Problems on a two-helix binder for a CBS domain

Target, a CBS domain-containing protein from Chloroflexota: MLNVGDIMTHDVVCIEEKSTLQEAIDLMDLRGCRHLVVINEDAKVSGIVSDRDCRLAQYSPYIVRERWQDEAVLNQTEVGMIMTPEPICVTPNTPVPEAAQKLLTHHINALVVMNKAELLGILTSSDVMRAYVQESQFANAKD
Starting binder, a 71-residue minibinder: DLRKVIELKRVEQRKFPVYFDVYLQMLRAAGLDEATQRAAIEELVRQHREFMRQLKALIQALREEERREQQ

Predicted structure:
Amino acid sequence: MLNVGDIMTHDVVCIEEKSTLQEAIDLMDLRGCRHLVVINEDAKVSGIVSDRDCRLAQYSPYIVRERWQDEAVLNQTEVGMIMTPEPICVTPNTPVPEAAQKLLTHHINALVVMNKAELLGILTSSDVMRAYVQESQFANAKD
Amino acid sequence: DLRKVIELKRVEQRKFPVYFDVYLQMLRAAGLDEATQRAAIEELVRQHREFMRQLKALIQALREEERREQQ
Repeated sequence: MLNVGDIMTHDVVCIEEKSTLQEAIDLMDLRGCRHLVVINEDAKVSGIVSDRDCRLAQYSPYIVRERWQDEAVLNQTEVGMIMTPEPICVTPNTPVPEAAQKLLTHHINALVVMNKAELLGILTSSDVMRAYVQESQFANAKD
Repeated sequence: DLRKVIELKRVEQRKFPVYFDVYLQMLRAAGLDEATQRAAIEELVRQHREFMRQLKALIQALREEERREQQ
């Protein structure tokens, strides 16, 4: 039986709520990650922001932007405005089916993994799918 | 109920980039100088910080209610 700790993303990258959209994009690129854990001024977990959140924040299907407007969006949009707020937390010992159910039930793509007050990682829908694919490959290889 | 209110506010939150973009176009179309436009953008940002604070409080309240019902 797989638990969250067996498949979670351990490389937790954090960013502050008041950080700009540009800073989030740059940090994801620098660290090669698709999710950031958002912290408030008290250094407590406040949200999760994804590369998809950042992409949606940059696009408008209704109007054509000038360059200065693109720059304003990047520099005036704060991570806290576009993040998924107050993320659901699980522990590394949470069974994967239970965690996957939370992703489905709450219509979200990531959970924060905590041990008491310690931030240990994140569990994404991709992590769950990757584990499923690996399990299927090993089962097929036995033959 | 509280879950419904939160869902409606999440929908509104996800529209913020569109509201921001339309607001920028309105400011430019009004012919306002740069300093005035920056002040208006700062006010929009302040309003959305308050919106997020309220949304987070509602989510926390729902989580507290759910915890109590399970005990």

CBS domains usually work in pairs, and many of them bind adenine nucleotides. The site considered here combines target helix residues, among them Asp53, Ala57, Gln69, Val73, Gln76 and Met81, with loop residues from Tyr59 to Glu66 and from Met83 to Glu86. It offers nonpolar patches beside charged groups. The starting binder lays two helices on it. In helix 1, binder Asp21 pairs with target Arg65; in helix 2, binder Ile59 packs on target Pro85 and Glu86. Structures and binding effects alike are computed, by modelling each interface and then scoring it; nothing here is measured. Each mutant is compared with the incumbent, the best design so far.

Problem: The starting design is the first incumbent. What happens with D21L/K56Y/Q60H, one mutation in helix 1 and two in helix 2?

Solution: Predicted binding is greatly reduced, and the incumbent stays. Asp21 had a salt bridge with target Arg65 and a hydrogen bond to Ser60. Lys56 paired with target Glu17, and Gln60 hydrogen-bonded to Glu86. The mutant's placement is too uncertain to read new contacts. Leucine cannot replace the charge of Asp21, a likely part of the loss, but the three mutations are not separated.

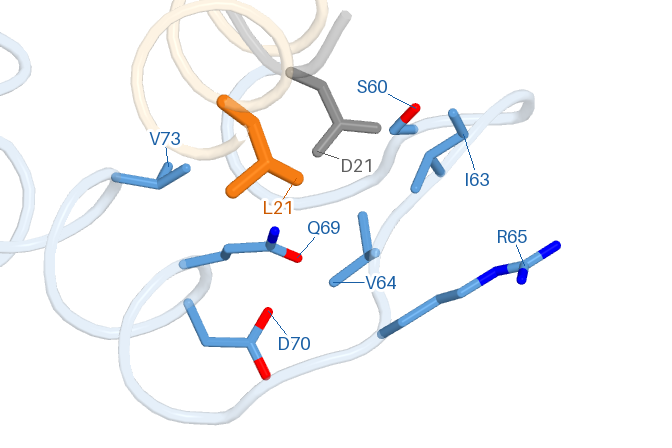
D21L, with the old side chain in gray, the new one in orange and target residues including Ser60, Ile63 and Arg65 in blue. Each close-up shows one of several predicted models, with close polar atoms joined by dashes; some don't hold up in repeat predictions, and the text doesn't count them.

Problem: Now take K9A/L24I/E42D on the same incumbent. Two sites are in helix 1 and the third is in helix 2. Is this trio better or worse?

Solution: Predicted binding is improved, and this mutant becomes the incumbent. Residue 24 moves from target Ala72 to Ile63 and Gln69, while Asp42 gains a hydrogen bond to Gln76. Residue 9 has no steady target contact before or after. The whole pose shifts: binder Arg28 loses its salt bridge with Glu66, and Ile6 now packs on Pro85. The gain probably reflects this resettling, and no single mutation can claim it.

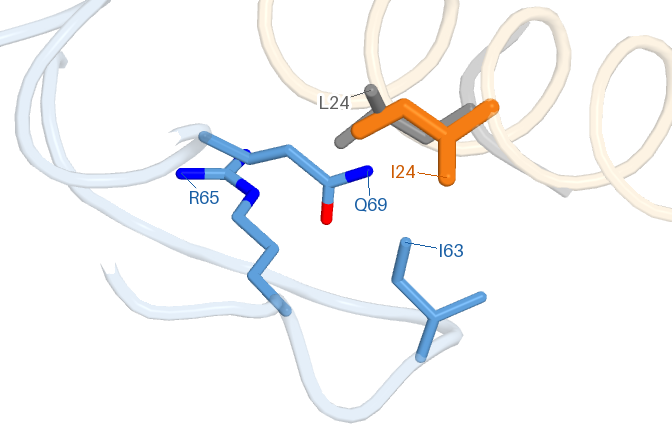
L24I, with target residues Ile63, Arg65 and Gln69, the old binder laid onto the new pose.

Problem: Arg10 lies near the start of helix 1. Can a long nonpolar side chain serve there, as in R10M?

Solution: The mutant is a far poorer predicted binder, so the incumbent stands. In the new pose Arg10 had a salt bridge with target Asp53 and hydrogen bonds to Thr84 and the backbone of Ile82. Met10 packs on Pro85 instead. Binder Gln13 also loses its packing on Met81 and Ile82. Methionine carries no charge to answer Asp53, which plausibly accounts for much of the drop.

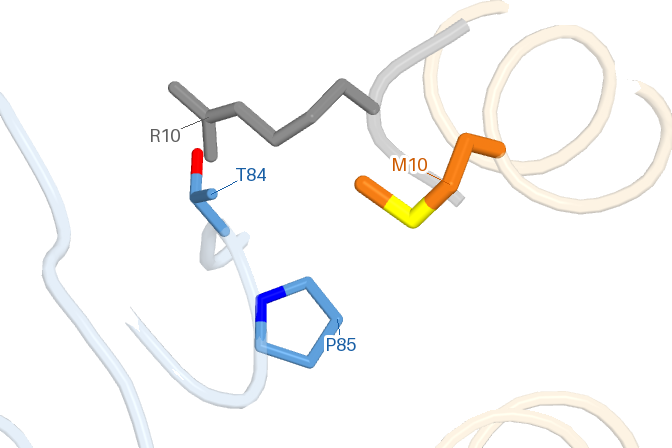
R10M, with target residues Thr84 and Pro85, the old binder laid onto the new pose.

Problem: What does F20Y/R38W/V45A do, with one mutation in helix 1 and two in helix 2?

Solution: It is computed to be strongly unfavorable, and the incumbent is kept. Phe20 packed on target Arg65, Gln69 and Val73, Arg38 on Trp68, and Val45 on Gln76. No reliable pose emerges for the mutant. Tyrosine brings a polar hydroxyl to a side chain that had been packing, one possible cost, but the blame cannot be divided among the three.

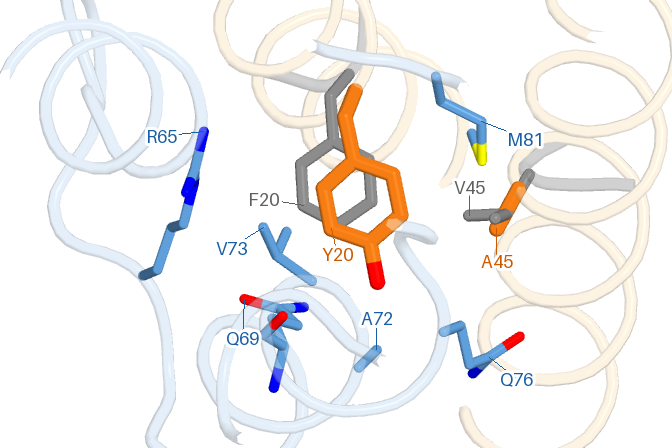
F20Y and V45A, with target residues including Arg65, Val73 and Gln76, the mutant laid onto the earlier pose.

Problem: Consider R28S/V45D/R49N, which replaces two arginines and a valine. Do smaller polar or acidic side chains suffice?

Solution: Predicted binding falls sharply, and the incumbent is unchanged. Arg28 hydrogen-bonded to Gln69 and to the backbone of Val64 on the target. Arg49 hydrogen-bonded to the backbone of Gln76 and packed on Glu78 and Met81, while Val45 packed on Gln76. The model cannot place the mutant with confidence. Serine and asparagine are much shorter than arginine, so lost reach is a reasonable suspicion, though the mutations are untested singly.

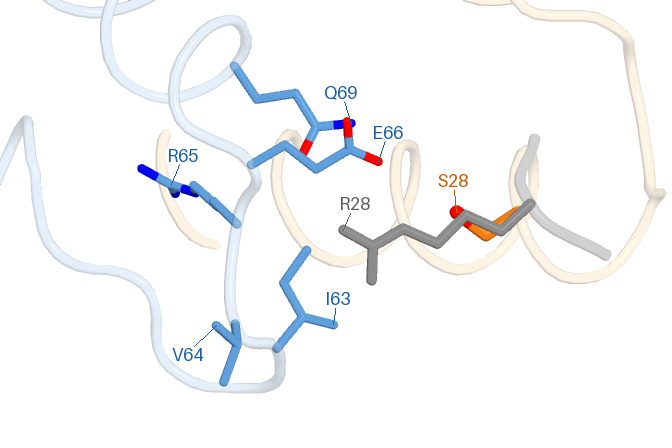
R28S, with target residues including Val64, Glu66 and Gln69, the mutant laid onto the earlier pose.

Problem: Pro17 sits within helix 1. Would P17M, with its longer, flexible side chain, be an advantage?

Solution: No; the mutation is computed to be highly unfavorable, and the incumbent remains. Pro17 packed on target Ala57, whereas Met17 packs on Gln58 and Val73. Nearby, binder Gln13 gives up Met81 and the backbone of Met83 for Ala57, and Arg10 loses its packing on Thr84. The larger side chain probably disturbs these neighbors, so its new contacts come at a price.

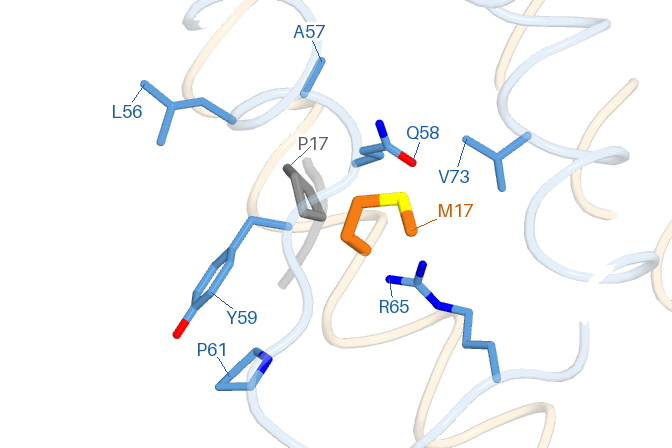
P17M, with target residues including Ala57, Gln58 and Val73.

Problem: Ile59 lies toward the end of helix 2. How does I59H compare?

Solution: It is a much poorer predicted binder, leaving the incumbent in place. Ile59 packed on target Pro85 and Glu86; His59 has no trustworthy modelled position. Histidine is more polar than isoleucine, and this likely suits the contact with Pro85 less well.

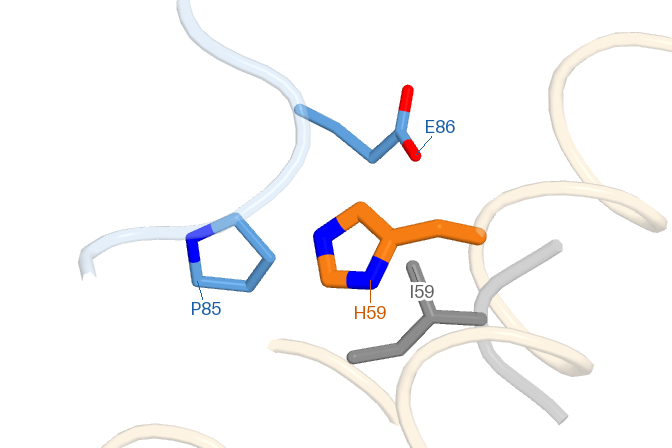
I59H, with target residues Pro85 and Glu86.

Problem: Asp21 was changed earlier only in company. What does D21S do alone?

Solution: Predicted binding is again greatly reduced, and the incumbent holds. Asp21 contributed a salt bridge with target Arg65, hydrogen bonds to Ser60 and the backbone of Tyr62, and packing on Ile63. The mutant has no dependable pose. Serine is polar but uncharged, so the missing negative charge opposite Arg65 is the likeliest explanation. This isolates the importance of position 21.

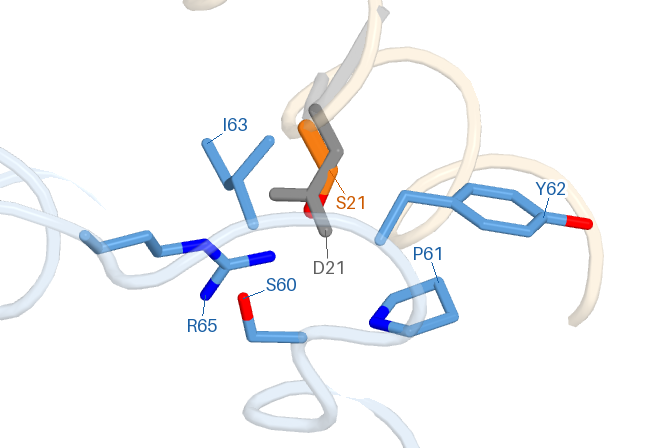
D21S, with target residues including Ser60, Tyr62 and Arg65, the mutant laid onto the earlier pose.

Problem: Lys56, in helix 2, was also changed earlier in a group. What follows from K56L alone?

Solution: Predicted binding is improved, and the K56L mutant is the new incumbent. Lys56 had a salt bridge with target Glu17. Leu56 gives that up and packs on Gly80, Met83 and Pro85. Here nonpolar packing appears to be worth more than the charge pair. The earlier failure with Tyr56 also included the loss of Asp21, so it says little about position 56.

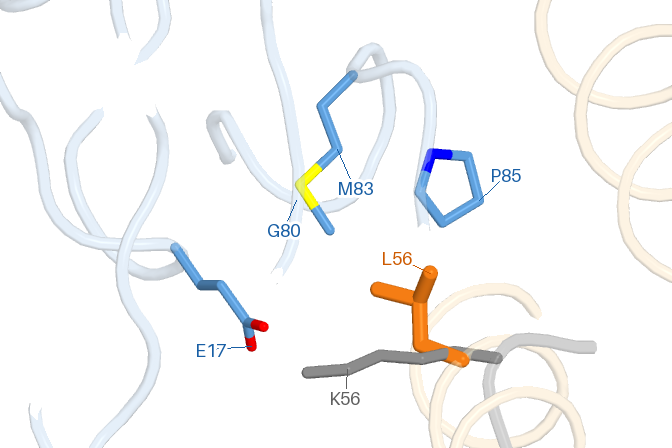
K56L, with target residues Glu17, Gly80, Met83 and Pro85.

Problem: Phe16 in helix 1 has no steady target contact in the incumbent. Is F16Y therefore harmless?

Solution: Far from it: predicted binding is greatly reduced, and the incumbent stays. Tyr16 actually gains packing on target Thr77 and Met81, and binder Asp21 adds packing on Tyr62. These contacts do not explain the result. The lesson is that added contacts need not mean better predicted binding.

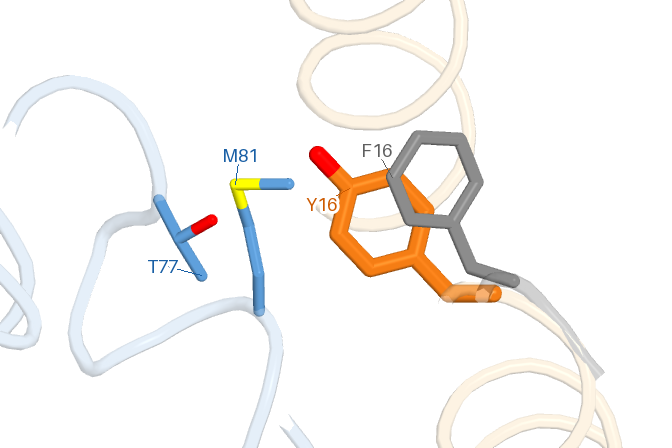
F16Y, with target residues Thr77 and Met81.

Problem: In helix 2, E34N/I41M/R49V removes two charges and exchanges one nonpolar side chain for another. What is the effect?

Solution: The mutant is a poorer predicted binder, by a plain rather than large margin, and does not replace the incumbent. Asn34 still packs on target Trp68, and Met41 on Trp68 and Gln69. Val49 packs on Gln76 and Met81 but lacks Arg49's hydrogen bond to the backbone of Gln76. Elsewhere, binder Arg10 loses its salt bridge with Asp53. Lost polar contacts may outweigh the retained packing, but no one mutation is identified as the cause.

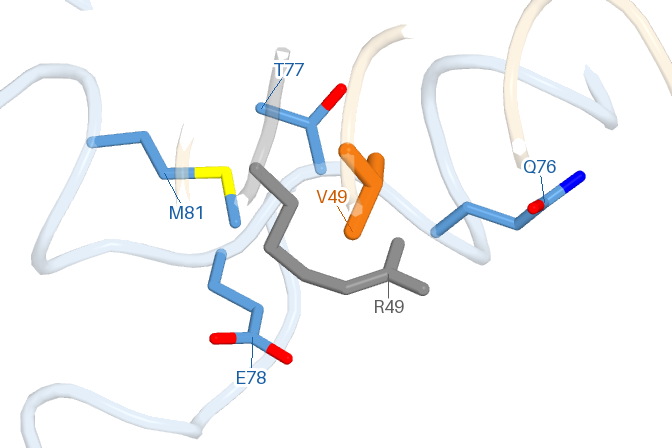
R49V, with target residues Gln76, Thr77, Glu78 and Met81.

Problem: D1Q/L8E/V18L changes the binder's first residue and two positions in helix 1. Does it help?

Solution: It is computed to be very unfavorable, and the incumbent survives. Neither Asp1 nor Leu8 had a steady target contact; Val18 packed on Tyr62. The mutant's pose is not reliable. Leucine is nonpolar like valine, and the known contacts do not show which mutation does the damage.

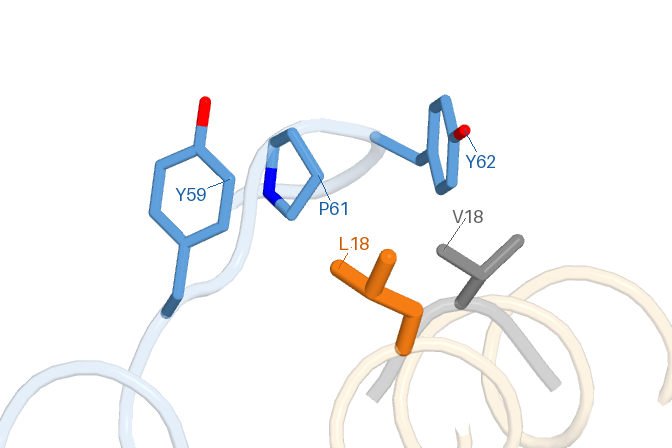
V18L, with target residues Tyr59, Pro61 and Tyr62.

Problem: Glu50 in helix 2 makes no steady target contact. What does neutralizing it, with E50Q, achieve?

Solution: Predicted binding is essentially unchanged, so the incumbent is retained. Gln50 has no steady target contact either. Binder Asp21 gains packing on Tyr62, without a visible benefit. A charge that meets nothing on the target seems to matter little here.

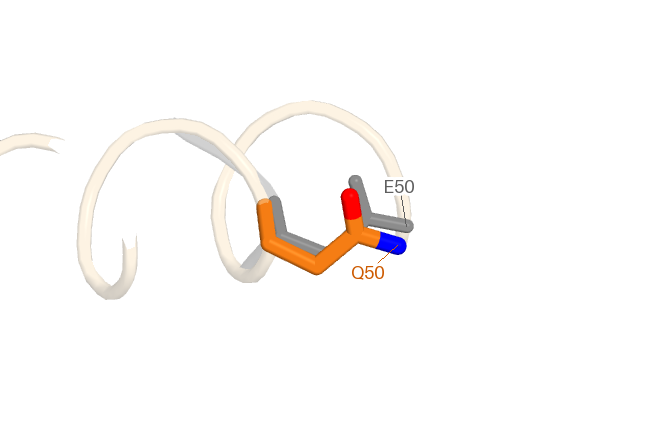
E50Q, with no target residue close enough to be drawn.

Problem: F20N/D21R/R53P alters two neighbors in helix 1 and one residue in helix 2. How does it fare?

Solution: Predicted binding is severely reduced, and the incumbent is untouched. Phe20 packed on target Arg65, Gln69 and Val73; Asp21 paired with Arg65; Arg53 paired with Glu78. No new contacts can be read with confidence. Arg21 would bring a positive charge toward the positive Arg65, a probable contributor, but all three changes arrive together.

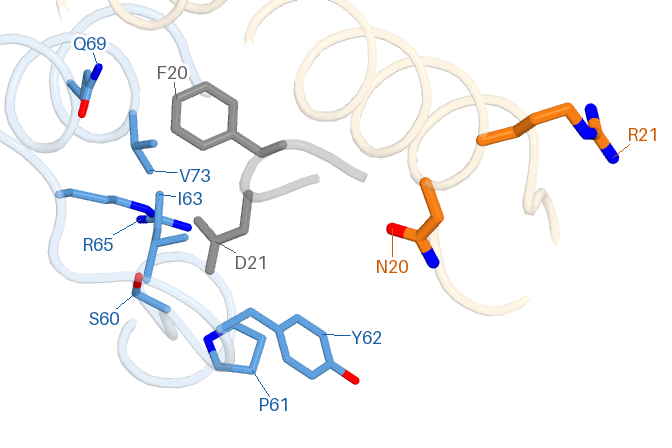
D21R and F20N, with target residues including Ser60, Arg65 and Val73, the mutant laid onto the earlier pose.

Problem: V18P/F20V/E69A trims helix 1 and removes a charge near the binder's far end. Is the smaller surface adequate?

Solution: It is a far poorer predicted binder, and the incumbent continues. Pro18 keeps only a marginal contact with target Tyr62, and Val20 a marginal one with Arg65, where Phe20 had also packed on Gln69 and Val73. Residue 69 has no steady contact in either design. Valine is smaller than phenylalanine, which may explain part of the loss; the trio leaves the shares unknown.

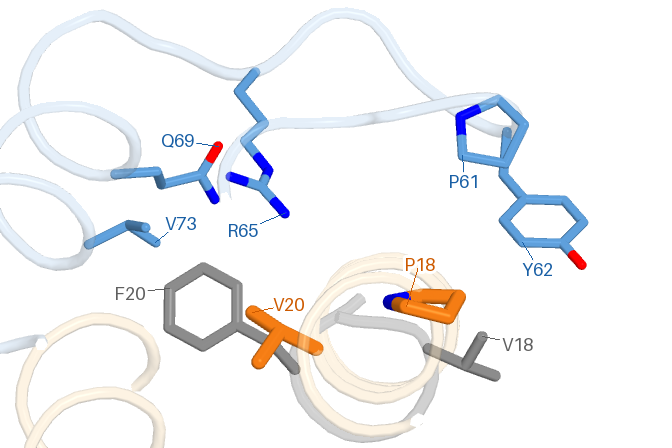
F20V and V18P, with target residues including Tyr62, Arg65 and Val73.

Problem: V18F/E34I/L56A enlarges one side chain, makes another nonpolar and shortens a third. What is the verdict?

Solution: Predicted binding drops heavily, and the incumbent is not displaced. Val18 packed on target Tyr62, and Glu34 on Trp68 despite lying near the like-charged Glu66. Leu56 packed on Gly80, Met83 and Pro85. The mutant has no settled pose. Alanine offers much less nonpolar surface than leucine, a possible reason, but the effects are not separated.

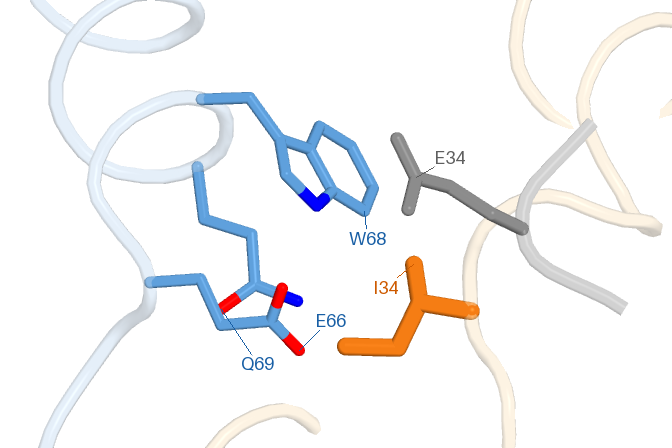
E34I, with target residues Glu66, Trp68 and Gln69, the mutant laid onto the earlier pose.

The best design overall is the K56L mutant, which also carries K9A/L24I/E42D. It is a far better predicted binder than the start, and its modelled interface is confident.

Final binder: DLRKVIELARVEQRKFPVYFDVYIQMLRAAGLDEATQRAAIDELVRQHREFMRQLLALIQALREEERREQQ

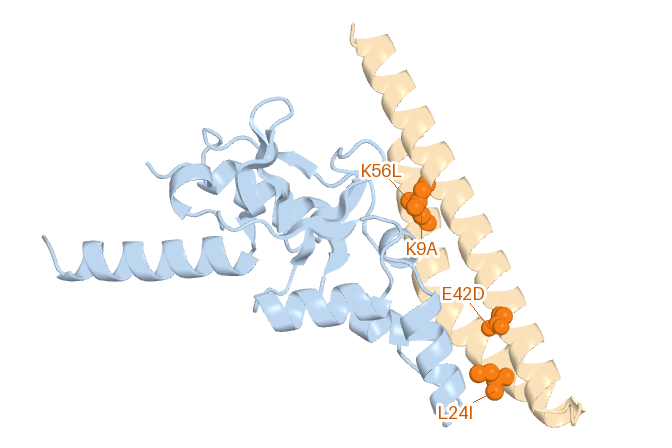
The whole final complex, with the target in pale blue, the binder in pale orange and the side chains that differ from the start as orange spheres.

What, then, does this target want from a binder? The predictions favor a negative charge at position 21, facing target Arg65 and Ser60: serine alone fails there, and leucine and arginine fail in company. They favor arginine at 10, near Asp53 and Thr84, and the compact Pro17 against Ala57. Near Pro85, they favor nonpolar side chains: leucine at 56 and isoleucine, not histidine, at 59. Phe16 is also best kept, for reasons the contacts do not reveal.

Other advice is more tentative, because the mutations came in groups. Phe20 looks valuable against Arg65, Gln69 and Val73, since every mutant that replaces it does badly. Keeping Val18, Arg28, Val45 and Arg49 is prudent. Ile24 and Asp42 belong to a favorable trio, but their separate worth is unknown. Position 50 tolerates losing its charge. Above all, the predictions advise against removing the charges that meet Arg65 and Asp53, against polar replacement at 59, and against counting a new contact as a gain in itself.